# Reading the interface of a minibinder, mutation by mutation

The target was a DUF4265 domain-containing protein from Pseudomonadota.

Target sequence: MKYQTGEYEAVHQAPVWRDRANFIFVAHLGTKDGSNEWEQLWGQKTATHKFILCCIPFFAQDIALGDEVETDVDFVVQRVVQHGGQTTFRVWFGGHNKATREALMLEIETMNPLMEWSSENLLALSLSDGIEAQCMANYLQAREEQGLLKYETGRR

Starting binder sequence: MTKEEIVDLLIARFDEEYGLTDKIKELIRFQVEYAVDEAIRQDPSLSSGEVYDKAYELVKDYVAAFVGRENNLIRLSEEDDDDLFARRNGLN

Here is the predicted structure of the unmutated complex.
């Protein structure tokens, strides 16, 4: 699928594995009013069209930091070749003041996630699968039920 | 030529081909550097001119695709990312 003029693209200013990354590719996020939406992704090339993902996806579904993915000839992600053992969360703090966000971040940071900010209000987290990811999921679910944030998981 | 000089020449060539902004030059430099390193790794006996030619062939399709995407995209803002998340989660 090719870009068209005026299409949206999310980008990563500070990919968590910047030092490993040597290639940029894209994920197709969907369409809005006939216009495609994209996310620019950082990877470590392992073959002509295969890459280990070096950033925490803000929007792309079903791929995670550390996964090896395969792209088409236009470098659009097509599939996961091998999972990298990481779980992605996306956290939205919108509508709350800075003090509320800072208090939540103190708690989130105790779980030692890898983190990338898309905006002041949108945070992507990555944690190892298993207990670490489950602890974060429990925390985020509880805070969402309190109305303090919204979150989603990166895989369905 | 040094590796840095070869990279600079490749960026200048792509700038001439596509009319690159400074931002796009910065973003593609990463991939051009990779291509130069790969050309040298594949055959360490190459002259500087041969490294330049081989690196160009290794990276030109990537650069064409990258420039096509970046020249056609709406410049992102934090508000646009927030709006996407909100729309996907039924928050607007």

All structures and effects on binding described here were predicted by computer, not measured.

## The binder's helices against the target

Once Y34W was made in helix 2 of the binder, the predicted interaction with the target was greatly strengthened. The tyrosine had rested against target K45, and the tryptophan kept that contact while also reaching target F23. Its larger ring system probably covered more nonpolar surface. Elsewhere, binder Q31, A65 and L73 gained contacts with target N22, F75 and W38, respectively, while binder L76 lost some packing. This variant became the running best.

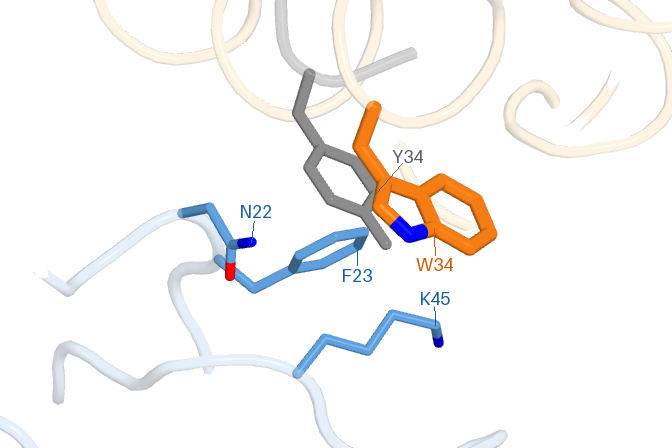
Y34W beside target N22, F23 and K45, with the old side chain in gray, the new one in orange and the target's residues in blue. The close-ups each come from a single predicted structure, whose polar contacts are dashed; the text follows the consensus of the predictions, so the two can differ.

E70T, in helix 3, was worth a look because it severely impaired predicted binding. The glutamate had hydrogen-bonded to target Q40, despite lying near the negative charge of target E9. With threonine there, the binder could not be placed reliably. The shorter side chain probably fell short of Q40, and its branching may also have suited the helix poorly. E70 was kept.

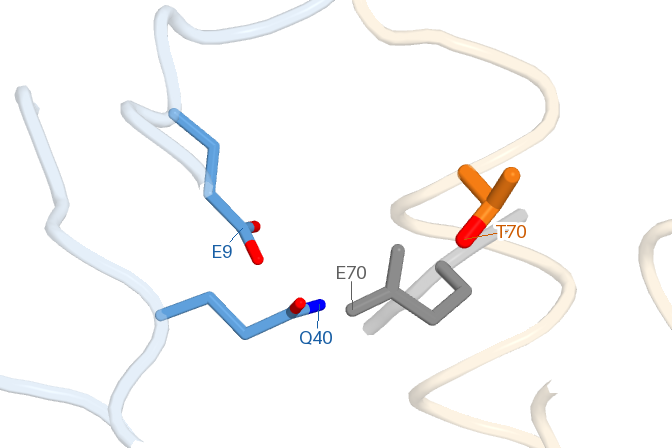
E70T with target E9 and Q40.

The next trial modeled E78N, in helix 4, which appeared to impair binding. Both side chains lay against target S119, but only glutamate hydrogen-bonded to the backbone of target E120. Asparagine is shorter and uncharged, so it may have been a poorer partner at that distance. The contacts recently gained by binder Q31 and A65 also disappeared, and the mutation was dropped.

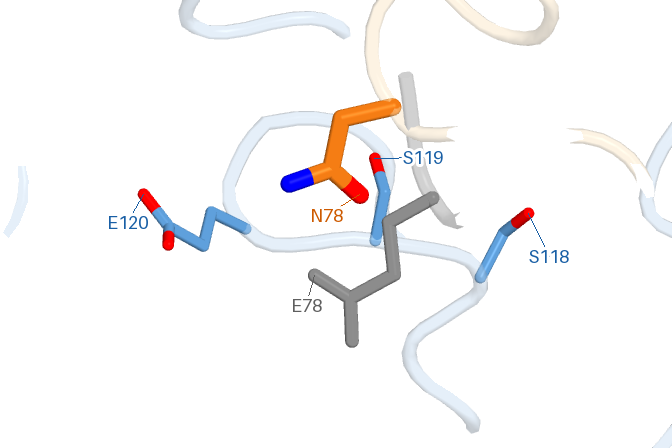
E78N with target S118, S119 and E120.

Y62F + D80M, compared with the running best, was predicted to reduce affinity sharply. In helix 3, binder Y62 had nestled against target F23 and F75 and hydrogen-bonded to the backbone of target I24. In helix 4, binder D80 had touched target Y8. The variant had no dependable bound arrangement. Phenylalanine lacks tyrosine's hydrogen-bonding hydroxyl, a plausible cost, although D80M could also have contributed. Neither was kept.

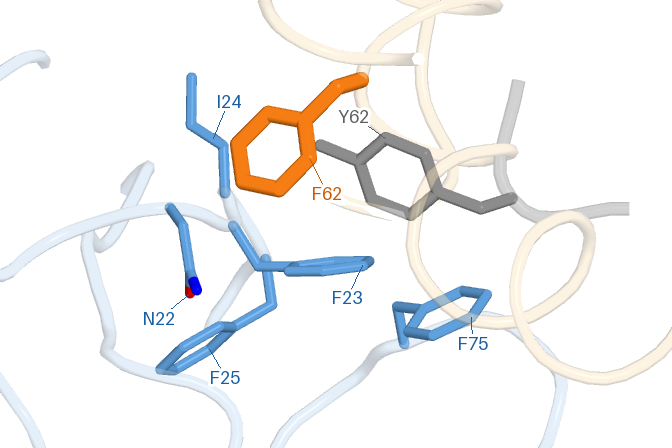
Y62F, laid onto the earlier design's pose, with target N22, F23, I24, F25 and F75.

With the running best as the baseline, L27V + L73I lowered predicted affinity. In helix 2, binder L27 had contacted target I24 and W42, whereas the shorter valine only grazed I24. In the binder's loop after helix 3, isoleucine at 73 retained target E7 and E9 but lost Y3 and W38. Both leucines thus seemed better shaped to reach the target's aromatic rings, though their shares could not be separated. Both stayed.

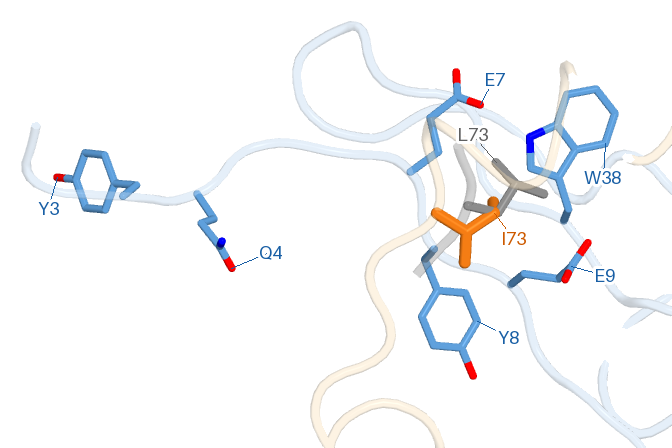
L73I with target Y3, E7, E9, W38 and their neighbors.

## Charged and polar contacts along the helices

Once E70D + L84D was made, the modeled interaction was badly undermined, and the binder's position became uncertain. Aspartate kept the charge of binder E70 but shortened the side chain that had reached target Q40. In helix 4, binder L84 had lain against target Y8 and F59, where a carboxylate would probably shed water with little compensation. Either mutation could have been responsible, and both were discarded.

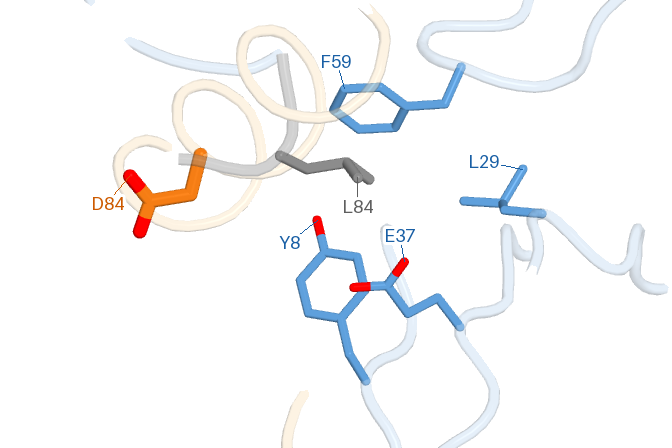
L84D, laid onto the earlier design's pose, with target Y8, L29, E37 and F59.

N72D + R88D merited attention because it greatly weakened predicted binding. At the end of helix 3, binder N72 had touched target Y3 and hydrogen-bonded with T5 and G6. In helix 4, binder R88 had contacted target F59 and Q61 and bonded to the F59 backbone. No trustworthy complex emerged. Aspartate might have eased repulsion from target R90, but its side chain cannot donate hydrogen bonds as asparagine and arginine can. The running best stood.

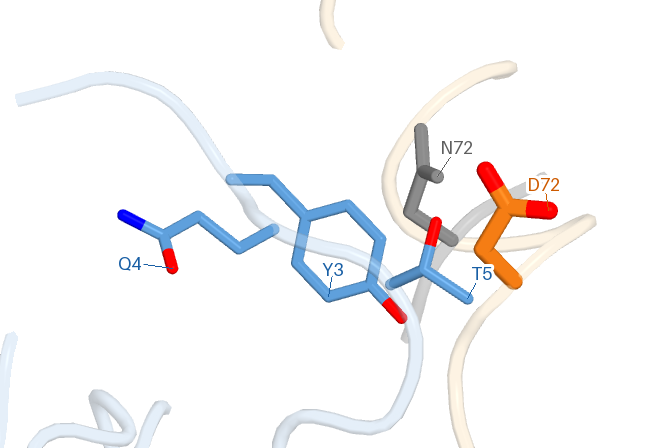
N72D with target Y3, Q4 and T5.

Modeled next was W34Q + R69H, which appeared to impair binding severely. Binder W34 had covered target F23 and K45, while R69, in helix 3, had leaned on target Y3 and V26 and formed a salt bridge with target E9. The variant's placement was too uncertain to interpret. Glutamine offers no aromatic face, and histidine is shorter than arginine and mostly neutral, so both sites may have suffered. The pair was set aside.

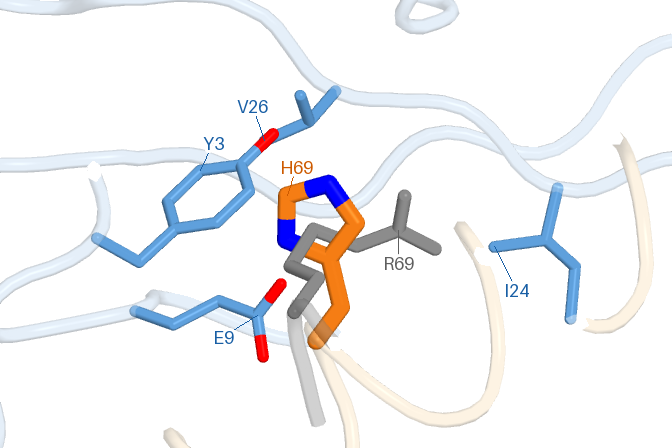
R69H, laid onto the earlier design's pose, with target Y3, E9, I24 and V26.

D61N + R88Q, set against the running best, was predicted to reduce affinity by a wide margin. Binder D61, in helix 3, had only brushed target F75, whereas binder R88 had both packed against and hydrogen-bonded to target F59. Again no reliable complex resulted. Both variants lacking R88 had now fared poorly, which suggested that the arginine mattered, but each carried a second mutation. D61 and R88 remained.

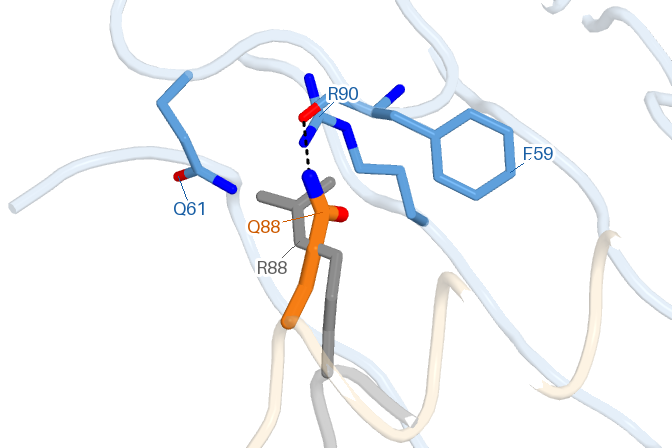
R88Q with target F59, Q61 and R90.

Relative to the running best, F30P + D81R raised predicted affinity substantially. In helix 2, binder F30 had touched target R18 and N22, while the proline made no consistent contact. In helix 4, binder D81 had hydrogen-bonded to target Y8 and S118 and rested on F59. Arginine gave up the Y8 bond, kept the others, and additionally reached target A10 and the S118 backbone.

A long hydrogen-bond donor may have suited this site, but neither mutation was tested alone, and proline could have reshaped its helix. Elsewhere, binder I74 and L76 gained packing with target Y8, and binder R69 traded its salt bridge with target E9 for a bond to the target's I24 backbone. Both mutations joined Y34W in the running best.

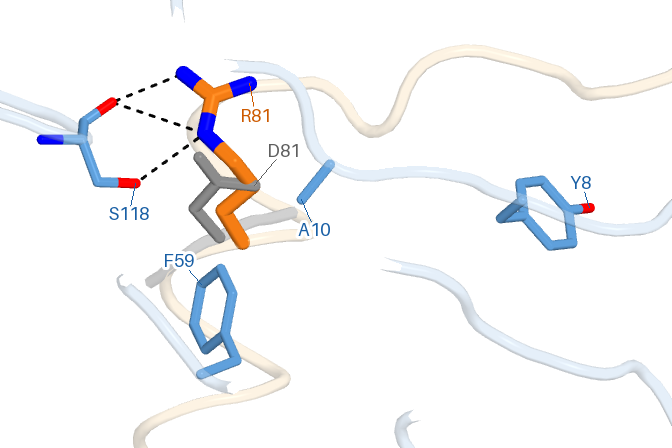
D81R with target Y8, A10, F59 and S118.

## The binder's loop and its flanking helices

Once I74V was made in the loop, the predicted interaction was preserved about as in the running best. Like isoleucine, valine touched target Y8 and formed backbone hydrogen bonds with target E7 and E9. Both residues branch at the beta carbon and favor an extended backbone, which probably explained the tolerance. With no clear gain, I74 was retained.

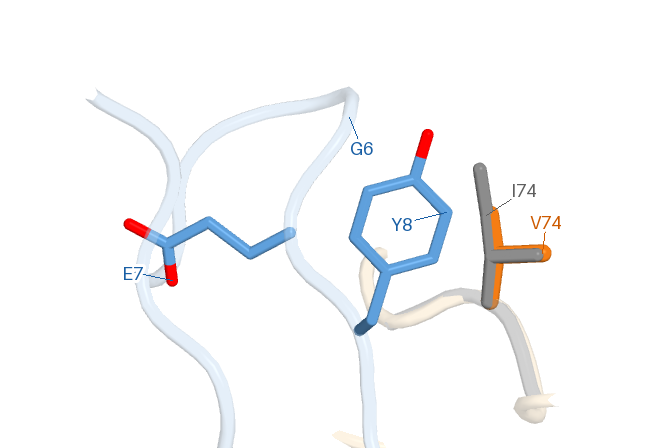
I74V with target G6, E7 and Y8.

N72V + L84Y deserved a look because it strongly impaired computed binding. Binder V72 kept target Y3 and added packing with Q4 and a backbone bond with G6. Binder Y84 kept target E37 and F59, and also touched L29 and bonded to its backbone. These contacts did not explain the result, a reminder that a busier interface need not be a better one. Neither mutation was carried forward.

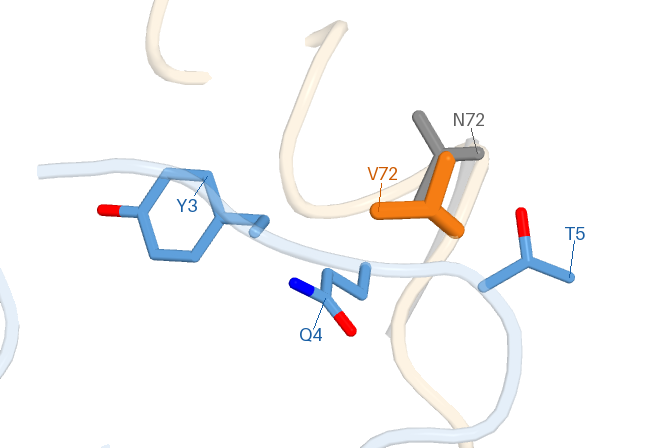
N72V with target Y3, Q4 and T5.

When F66L + R87L was modeled, it appeared to weaken binding. In helix 3, leucine at 66 still met target I24. In helix 4, leucine at 87 lost the arginine's salt bridge with target E37 and found no lasting partner. Binder D83 also lost its salt bridge with target K32, and binder W34 slipped off target F23. These losses may have outweighed any relief of repulsion between R87 and K32. The running best was unchanged.

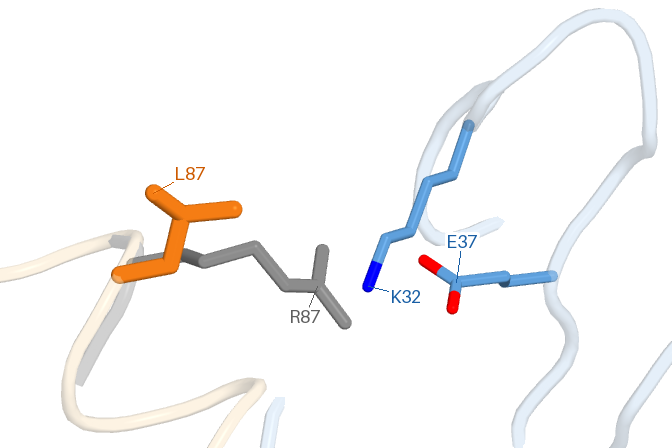
R87L with target K32 and E37.

F66N + N89K, compared with the running best, was predicted to reduce affinity greatly. Binder N66 still touched target I24, and in helix 4 lysine at 89 turned a hydrogen bond with target E152 into a salt bridge. However, binder Q31, W34 and Y62 each lost an interaction along target N22 to I24. A polar residue at 66 may have unsettled this largely nonpolar patch, though N89K could not be excluded. Both were dropped.

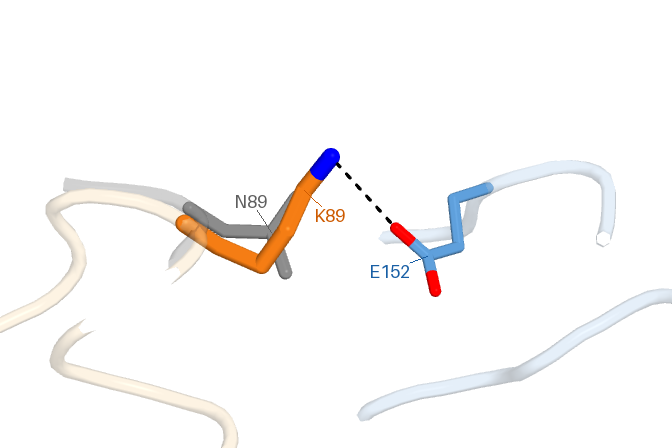
N89K with target E152.

## The target's N-terminal strands and other contact sites

Taking the running best as the baseline, I74K + D82F lowered expected affinity steeply. Binder K74 still touched target Y8, but its backbone bonds to E7 and E9 vanished, as did that between binder L76 and target E9. In helix 4, phenylalanine at 82 lay against target W92 and K150 but forfeited the aspartate's hydrogen bonds to S119 and N121. Binder E78 picked up those partners, apparently without making up the loss. The pair was rejected.

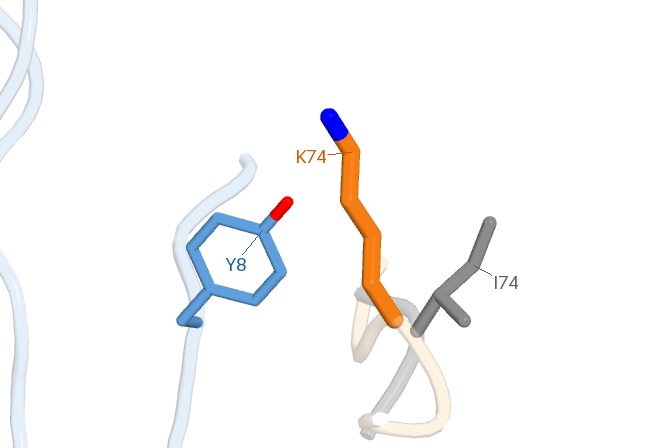
I74K with target Y8, the old binder laid onto the new pose.

Once L76K + R87Y was made, the predicted interaction was heavily undermined, leaving no well-defined complex. In the loop, binder L76 had lain along target Y8, E9 and A10, with a backbone bond to E9. Lysine brought a charge to that packed site, while tyrosine at 87 removed the charge that had paired with target E37. Either could have hurt, and neither was adopted.

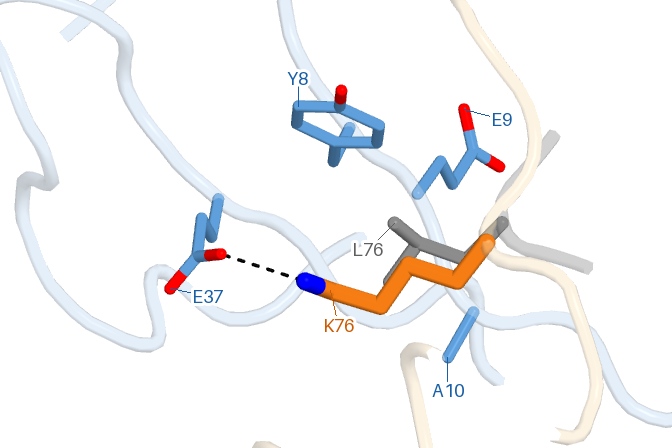
L76K with target Y8, A10 and the nearby E9 and E37.

The next trial modeled Q31S + R75K, which appeared to enhance binding. In helix 2, serine at 31 kept contact with target F23 and a bond to the N22 backbone, and added a backbone-to-backbone bond with N22. In the loop, lysine at 75 stayed against target V11 and gained a salt bridge with E9. Binder V59 and F85 also reached target F23 and R90, respectively, although binder R88 lost a salt bridge with target E152. A closer backbone approach, a better-placed charge or both may have helped, and the pair was carried forward.

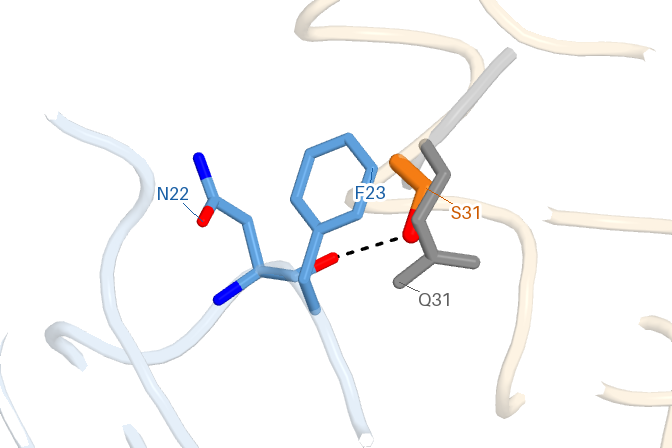
Q31S with target N22 and F23.

## The interface as a whole

The best design overall carried F30P + Q31S + Y34W + R75K + D81R. It was predicted to bind far better than the starting design, and its interface was modeled with confidence.

Final binder sequence: MTKEEIVDLLIARFDEEYGLTDKIKELIRPSVEWAVDEAIRQDPSLSSGEVYDKAYELVKDYVAAFVGRENNLIKLSEEDRDDLFARRNGLN

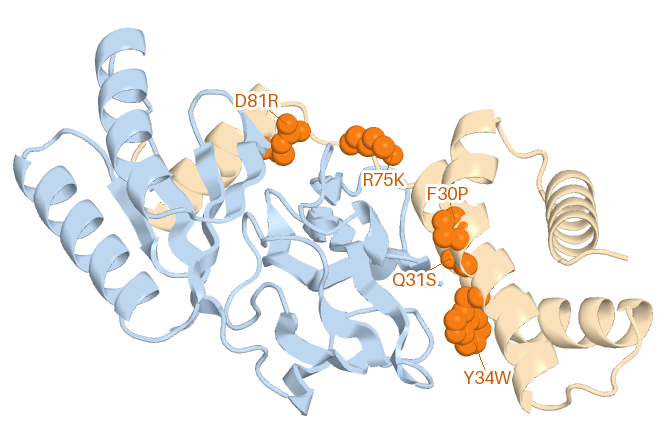
The whole final complex, with the target in pale blue, the binder in pale orange and the side chains that differ from the start as orange spheres.

Around target N22 to I24, the predictions favored nonpolar packing supported by hydrogen bonds to the backbone. Tryptophan at binder position 34 was the only improvement isolated by a single mutation. The favored binder also kept L27, Y62, F66 and R69 here, while P30 and the small, polar S31 each arrived as half of a beneficial pair.

Along target E7 to V11, they favored a binder loop paired backbone to backbone with the target, with leucines at 73 and 76, isoleucine or valine at 74, and lysine at 75. Just before the loop, binder position 70 appeared to need glutamate's reach toward target Q40. In helix 4, the preferred binder presented E78, R81 and D82 to target S118 through N121, nonpolar L84 and F85 to target F59, and arginines at 87 and 88 to target E37 and the F59 backbone.

The predictions generally disfavored shortening the polar side chains at binder positions 70, 78 and 88, placing charges at the packed positions 74, 76 and 84, and removing the charge at 87. Most of that evidence came from paired mutations, so it was firmest for keeping the glutamates at 70 and 78.